A nanobody against a family 2 glycosyltransferase

The target is a glycosyltransferase family 2 protein from Bacillota, possibly a single domain of it: MSKVSIIVPIYKVENFLGRCINSIVNQSYKNLEIILVDDGSPDKCGVMIDEYKKSDSRIISLHKKNGGLSDARNYGMKYVTGEYVFFLDSDDYIELDTIEYLVENIKKTMLT

The starting binder is a 121-residue nanobody (VHH): QVQLVESGGGLVQAGGSLRLSCTASGYIKDKPNEAWYRQAPGKERELVAAITPGGEDDYADSVKGRFTISRDNTKNTVSLQMDSLKPEDTAVYYCNALKYVQPFGMNQLFWGQGTQVTVSS

Computed backbone of the complex, before any changes:
């Protein structure tokens, strides 16, 4: 089963972050590497990702000095071990079967 | 399916130059995002340089002005020209390719096995 690494760059989204992370943790596709990158957020986000790490062993919580969206994504790429990489905005969320659906359809497309 | 093979590493004196190459075998429908990473013993893997399908490049601050990433689409090769090498550039260098898998919004990641670069003082 292919591993999917999900990179979530995080800055000043404390009111949305819980919804985002919960949508990832509860995915039907279980073989995930969840890379949460705190881009020097001045709000509660940094503490929140460390707390989520305690409850799900697939989570890697990272902290860096603020450098912007692209810099945070590149920082997360340093830790990627998955065959697939999915970038998710920290103020967004995905349906529970999103990753499973994507993996299944990618495999069908690669055969054609 | 797709394999990335690095070459061009070796031992060089400080101030010298090396050119790394990363060649893709197998089918790649669209040009991927490609990058070079490096990892020194006991250190975290770090981004060195990246190039987009459109040719936009980016560099780590530590190598700006000294390293140049380039792509040769006719040979499916991405190169890293490393000039003015310093002992702190010593590391295993890895290329990768991040291919957007349309229409699904997911990326497929391919890594090379790495090539050693050693810069002596």
């Amino acid at each position: 089963m292919s591993k999917v690494s999900i990179i979530v760059p995080i800055y000043k989204v404390e009111n949305f972050l819980g919804r985002c992370i919960n949508s990832i943790v509860n995915q039907s596709y279980k073989n995930l590497e969840i890379i949460l990158v705190d881009d020097g957020s001045p709000d509660k986000c940094g503490v929140m990702i460390d707390e989520y790490k305690k409850s799900d062993s697939r989570i890697i919580s990272l902290h860096k000095k603020n450098g912007g969206l692209s810099d945070a994504r590149n920082y997360g790429m340093k830790y990627v071990t998955g065959e697939y990489v999915f970038f998710l905005d920290s103020d967004d969320y995905i349906e529970l079967d999103t990753i499973e659906y994507l993996v299944e359809n990618i495999k069908k497309t690669m055969l054609t | 399916q797709v394999q990335l093979v690095e070459s061009g590493g070796g031992l060089v004196q400080a101030g010298g130059s090396l050119r790394l190459s990363c060649t893709a075998s197998g089918y790649i429908k669209d040009k991927p995002n490609e990058a070079w990473y490096r990892q020194a013993p006991g250190k975290e893997r770090e981004l060195v340089a990246a190039i987009t399908p459109g040719g936009e490049d980016d560099y780590a601050d530590s190598v700006k002005g000294r390293f140049t990433i380039s792509r040769d689409n006719t040979k499916n090769t991405v190169s890293l020209q490393m000039d003015s090498l310093k002992p702190e550039d010593t590391a295993v260098y890895y290329c990768n390719a991040l291919k957007y898998v349309q229409p699904f919004g997911m990326n497929q990641l391919f890594w090379g096995q790495g090539t050693q670069v050693t810069v002596s003082s």

Numbering runs sequentially along each chain, without an antibody scheme. The site centres on the target's Y84–F87 strand and the helix carrying L102 and I106. The binder's CDR3 lies along the strand, with backbone hydrogen bonds from N107 to target V85 and from L109 to target E83, while its M106 nestles among target V4, Y84, F86, L102 and I106. Every structure here, and every verdict on whether binding rises, falls or holds, comes from computation rather than measurement.

The first variant, N33R in CDR1, is a better predicted binder than the start and becomes the incumbent. The asparagine has no lasting contact with the target, whereas the arginine rests against M77, on a helix preceding the strand. Its long aliphatic stem probably supplies the reach. Binder W111 also gains target T81, although a few CDR3 contacts lapse.

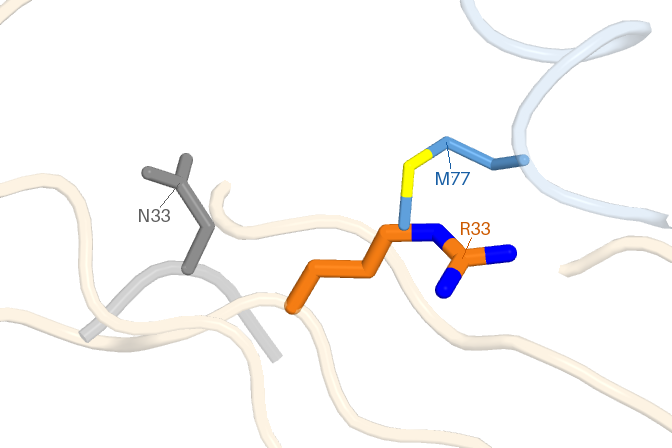
Binder edit N33R beside target M77, with the old side chain gray, the new one orange and target residues blue. Each close-up shows one of several predicted models, with close polar atoms joined by dashes; only those that persist from model to model count as bonds in the text.

E56S/P103E/Q108R scores above the incumbent, and all three edits are carried forward. Position 56 in CDR2 and position 103 in CDR3 have no steady hold on the target before or after. R108 keeps the glutamine's contact with target Y84 and extends to target M110. That is the visible gain, but the edits arrive together and share the credit.

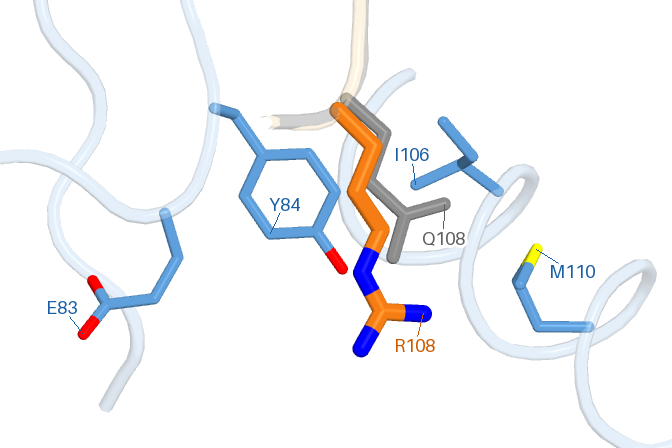
Binder edit Q108R with target E83, Y84, I106 and M110.

F104D/G105F/L109R, all in CDR3, scores far below the incumbent, and the model cannot place it reliably. In the incumbent, F104 leans on target R73, G105 makes a backbone hydrogen bond to target F87, and L109 lies against target V80, E83 and V85. Charges replacing hydrophobic side chains, or a ring replacing glycine, could each be responsible.

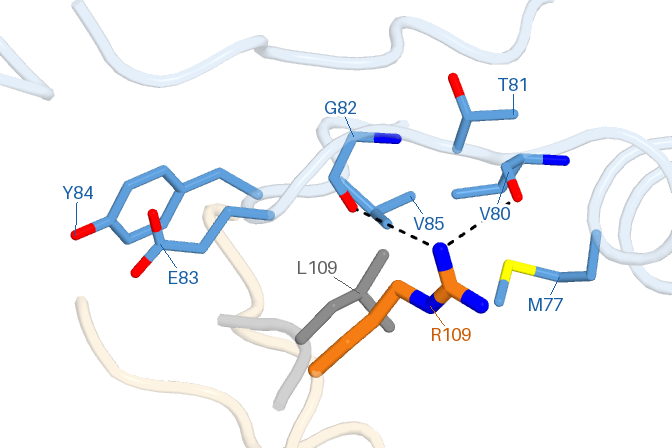
Binder edit L109R amid target M77 and V80 through V85.

F104L gives a poorer predicted binder. The leucine touches target I106 where the phenylalanine touched R73, and neighbouring G105 loses its backbone bond to target F87. Binder R108 also leaves target M110. A new salt bridge from binder D58 to target K78 apparently does not repay the rearrangement of the loop.

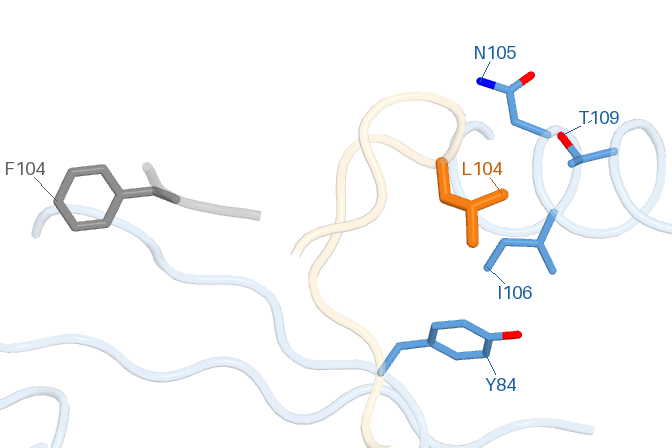
Binder edit F104L with target Y84, N105, I106 and T109, the old binder laid onto the new pose.

With L109I, the design falls far below the incumbent and has no dependable docked structure. The original leucine both covers target V80 and V85 and bonds to the E83 backbone. Isoleucine is equally large and similarly hydrophobic, but it branches right beside the main chain. The likely lesson is that this position is sensitive to shape.

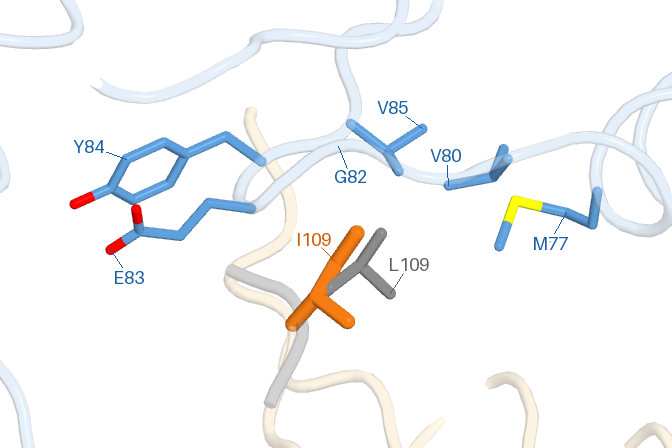
Binder edit L109I with target M77, V80 and G82 through V85.

R108E scores below the incumbent. The glutamate touches target Y84 and M110 just as the arginine does, so the contacts do not explain the drop. Charge may, since the edit puts an acid near target E83.

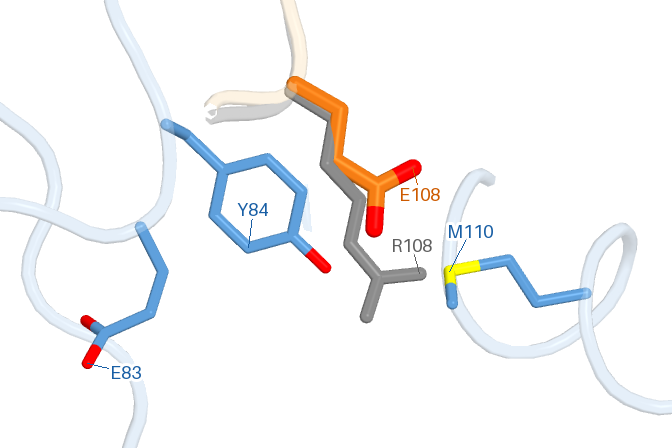
Binder edit R108E with target E83, Y84 and M110.

T52D/S56G/L109M is about level with the incumbent, which stays. In CDR2, D52 gains a hydrogen bond to target N74, while position 56 remains out of contact. M109 preserves the backbone bond to target E83 but trades V80 for M77. The binder shifts as a whole, and G105 loses its bond to target F87, so gains and losses may be cancelling.

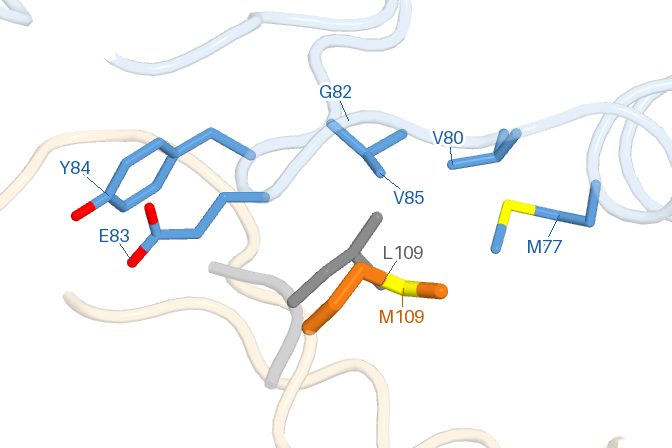
Binder edit L109M with target M77, V80 and G82 through V85.

T52L yields a better predicted binder and takes over as the incumbent. The threonine makes no sustained contact, but the leucine settles against target N74, about a helical turn from M77. Although asparagine is polar, a nonpolar side chain can lie across it, and this probably broadens the hold that binder R33 has on that helix.

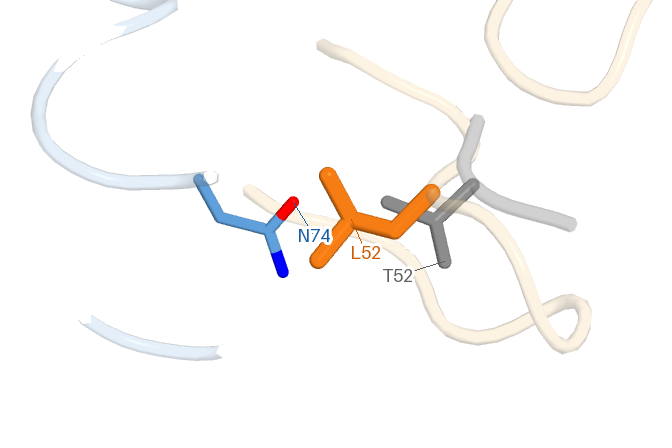
Binder edit T52L beside target N74.

G105I/N107S/R108S is a much poorer predicted binder. In this incumbent G105 only grazes target F86, and isoleucine makes fuller contact with F86 and L102. S107 retains the backbone bond to target V85, while S108 keeps Y84 but falls short of M110. Binder framework residues Y37 and W111 lose target K78 and V80, respectively. Extra local contact can therefore accompany a worse result, though no single edit can be blamed.

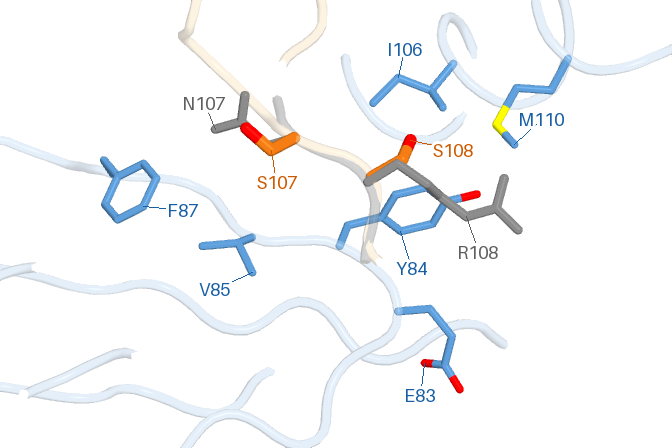
Binder edits R108S and N107S with target E83, Y84, V85, F87, I106 and M110.

L52H/D58V/F104H lands far below the incumbent. H52 stays against target N74 and adds a hydrogen bond, while V58 gives up the aspartate's faint touch on target K78. Position 104 leaves target L102 to hydrogen-bond with R73 and D89. The contacts offer no clear cause, although new hydrogen bonds may gain little when the same groups could bond to water instead.

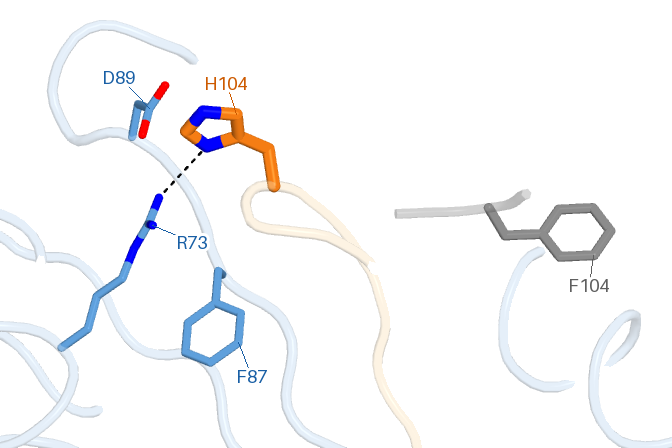
Binder edit F104H with target R73, F87 and D89, the old binder laid onto the new pose.

L109M, this time alone, scores below the incumbent. Methionine keeps the leucine's contacts with target V80, E83, Y84 and V85, including the backbone bond, and adds G82. Nothing visible is lost, but the more flexible chain may cost more to hold still. The earlier tie involving this edit came with other changes and a shifted pose.

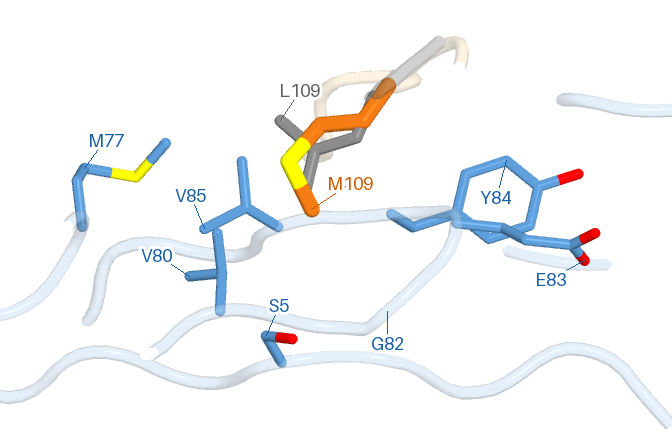
Binder edit L109M with target S5, M77, V80 and G82 through V85.

R33Q makes a far poorer predicted binder. Where arginine lies against target M77, the shorter, uncharged glutamine only brushes M77 and N74. Binder L52 loses N74 as well, suggesting that R33 helps seat the neighbouring CDR2 on this helix.

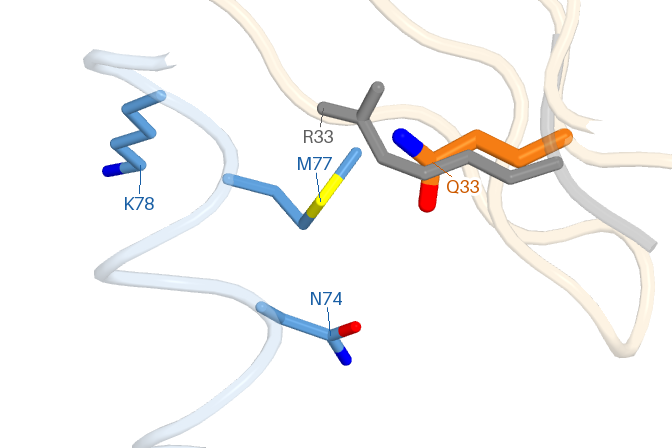
Binder edit R33Q with target N74, M77 and K78.

F104N/M106W/L109S scores far below the incumbent. N104 exchanges contact with target L102 for a hydrogen bond to D89. W106 occupies the methionine's hydrophobic pocket and additionally reaches target V103. S109 keeps its hold on target E83 but leaves V80, Y84 and V85 uncovered. That lost packing is a plausible cause, though the tryptophan could also be too bulky.

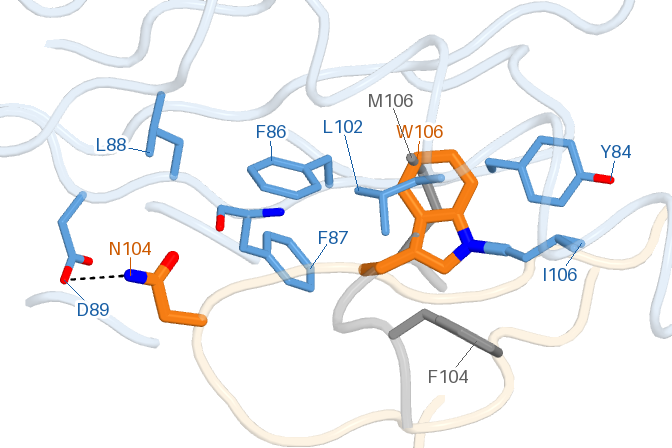
Binder edits M106W and F104N with target Y84, F86 through D89, L102 and I106.

D58M/F104P/N107S scores above the incumbent and replaces it. In CDR2, M58 lies across target N74 and K78, where the aspartate only skimmed K78. P104 touches target F86 and L102 lightly, and S107 keeps the bond to V85, which needs only main-chain atoms. The binder's framework also draws in, with Y37 meeting target V80, R45 meeting T81, and L47 forming a backbone hydrogen bond with K78. Better coverage of the helix and a stiffer CDR3 may both contribute, but the edits are not separated.

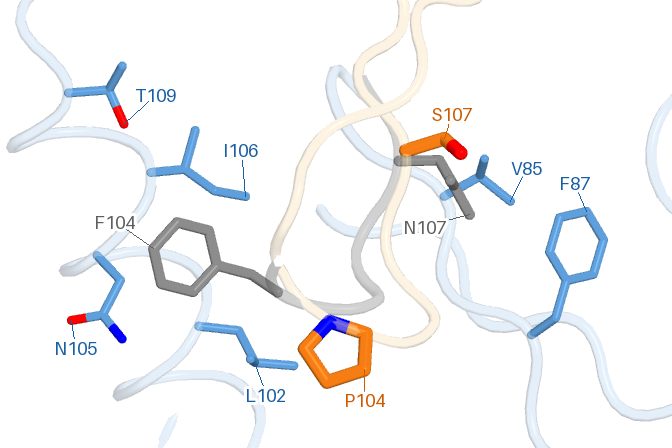
Binder edits N107S and F104P with target V85, F87, L102, N105, I106 and T109.

G105Q is a poorer predicted binder. In this incumbent the glycine again bonds to the backbone of target F87, and glutamine keeps that bond while adding contact with F86. However, binder E103 comes away from target N105 and I106, and binder L47 loses its bond to target K78. A side chain here seems to disturb how the rest of the binder sits.

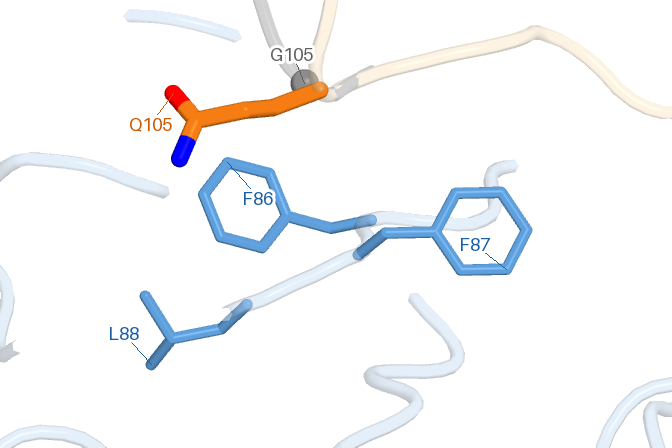
Binder edit G105Q with target F86, F87 and L88.

R33Q, made on the current incumbent, scores far below it. As before, glutamine makes only glancing contact with target N74 and M77. This time binder Y37, R45 and L47 lose their recently gained contacts with target V80, T81 and K78. The repeat on a different background strengthens the inference that R33 supports the interface around it.

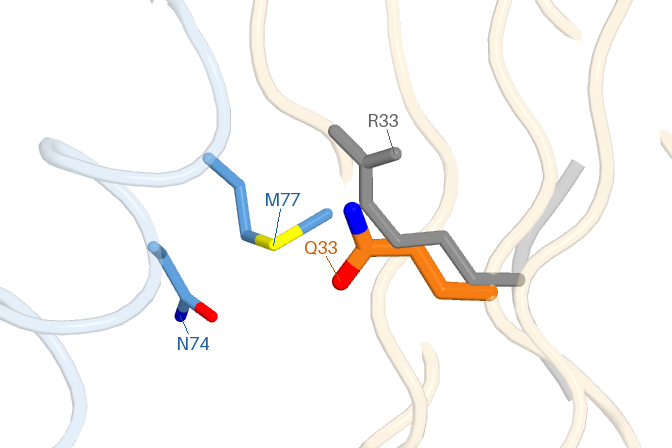
Binder edit R33Q with target N74 and M77.

L52H/M106F/L109V is a much poorer predicted binder. H52 fails to keep the leucine's contact with target N74, and F106 stays in the pocket but no longer reaches target V4. V109 retains the leucine's partners, though it branches beside the main chain as isoleucine does. Binder Y37 and R45 lose contacts around target M77, V80 and T81, while new ones form elsewhere, including binder E44 with target Y79. The blame cannot be divided among the edits.

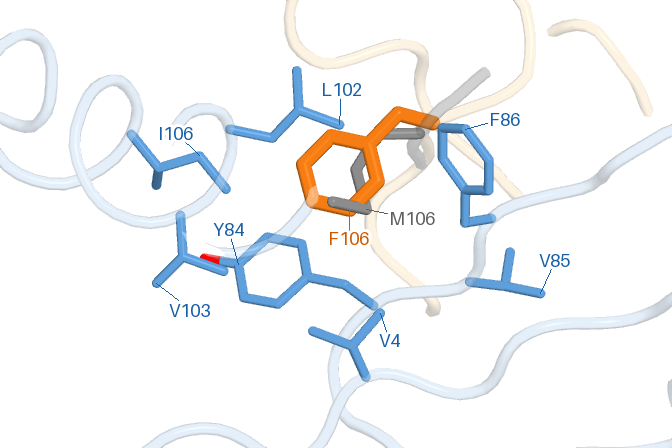
Binder edit M106F with target V4, Y84, V85, F86, L102, V103 and I106.

The best design overall is the incumbent established by D58M/F104P/N107S. It carries N33R/T52L/E56S/D58M/P103E/F104P/N107S/Q108R, scores far above the start, and has a confidently modelled interface.

Its sequence is: QVQLVESGGGLVQAGGSLRLSCTASGYIKDKPREAWYRQAPGKERELVAAILPGGSDMYADSVKGRFTISRDNTKNTVSLQMDSLKPEDTAVYYCNALKYVQEPGMSRLFWGQGTQVTVSS

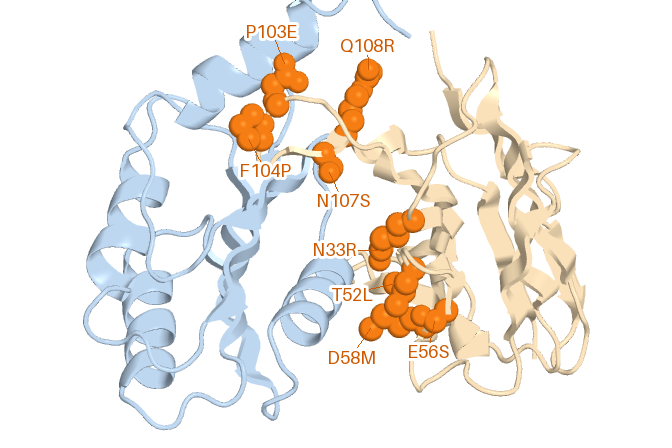
The whole final complex, with the target pale blue, the binder pale orange and side chains that differ from the start as orange spheres.

The predictions favor a binder whose CDR3 pairs with the target's strand, through backbone bonds from positions 105, 107 and 109 to target F87, V85 and E83. They prefer glycine at 105 and leucine at 109, where even similar hydrophobic residues score lower as single edits. Methionine at 106 fills the pocket formed by target V4, Y84, F86, L102 and I106, and its aromatic replacements appear only in losing combinations. At 108, beside target Y84, arginine is preferred to glutamate. Proline at 104 and serine at 107 belong to the best design, although neither is tested alone.

They also favor covering the target's N74–K78 helix with long or nonpolar side chains: arginine at binder position 33 against M77, leucine at 52 against N74 and, less certainly, methionine at 58 across N74 and K78. Binder framework residues Y37, R45, L47 and W111 complete the modelled interface from target M77 to G82. The changes to avoid are shortening R33, giving position 105 a side chain, placing an acid at 108 and replacing L109, especially with a residue branched beside the backbone. Polar residues at 104 occur only in losing combinations, even when they add hydrogen bonds.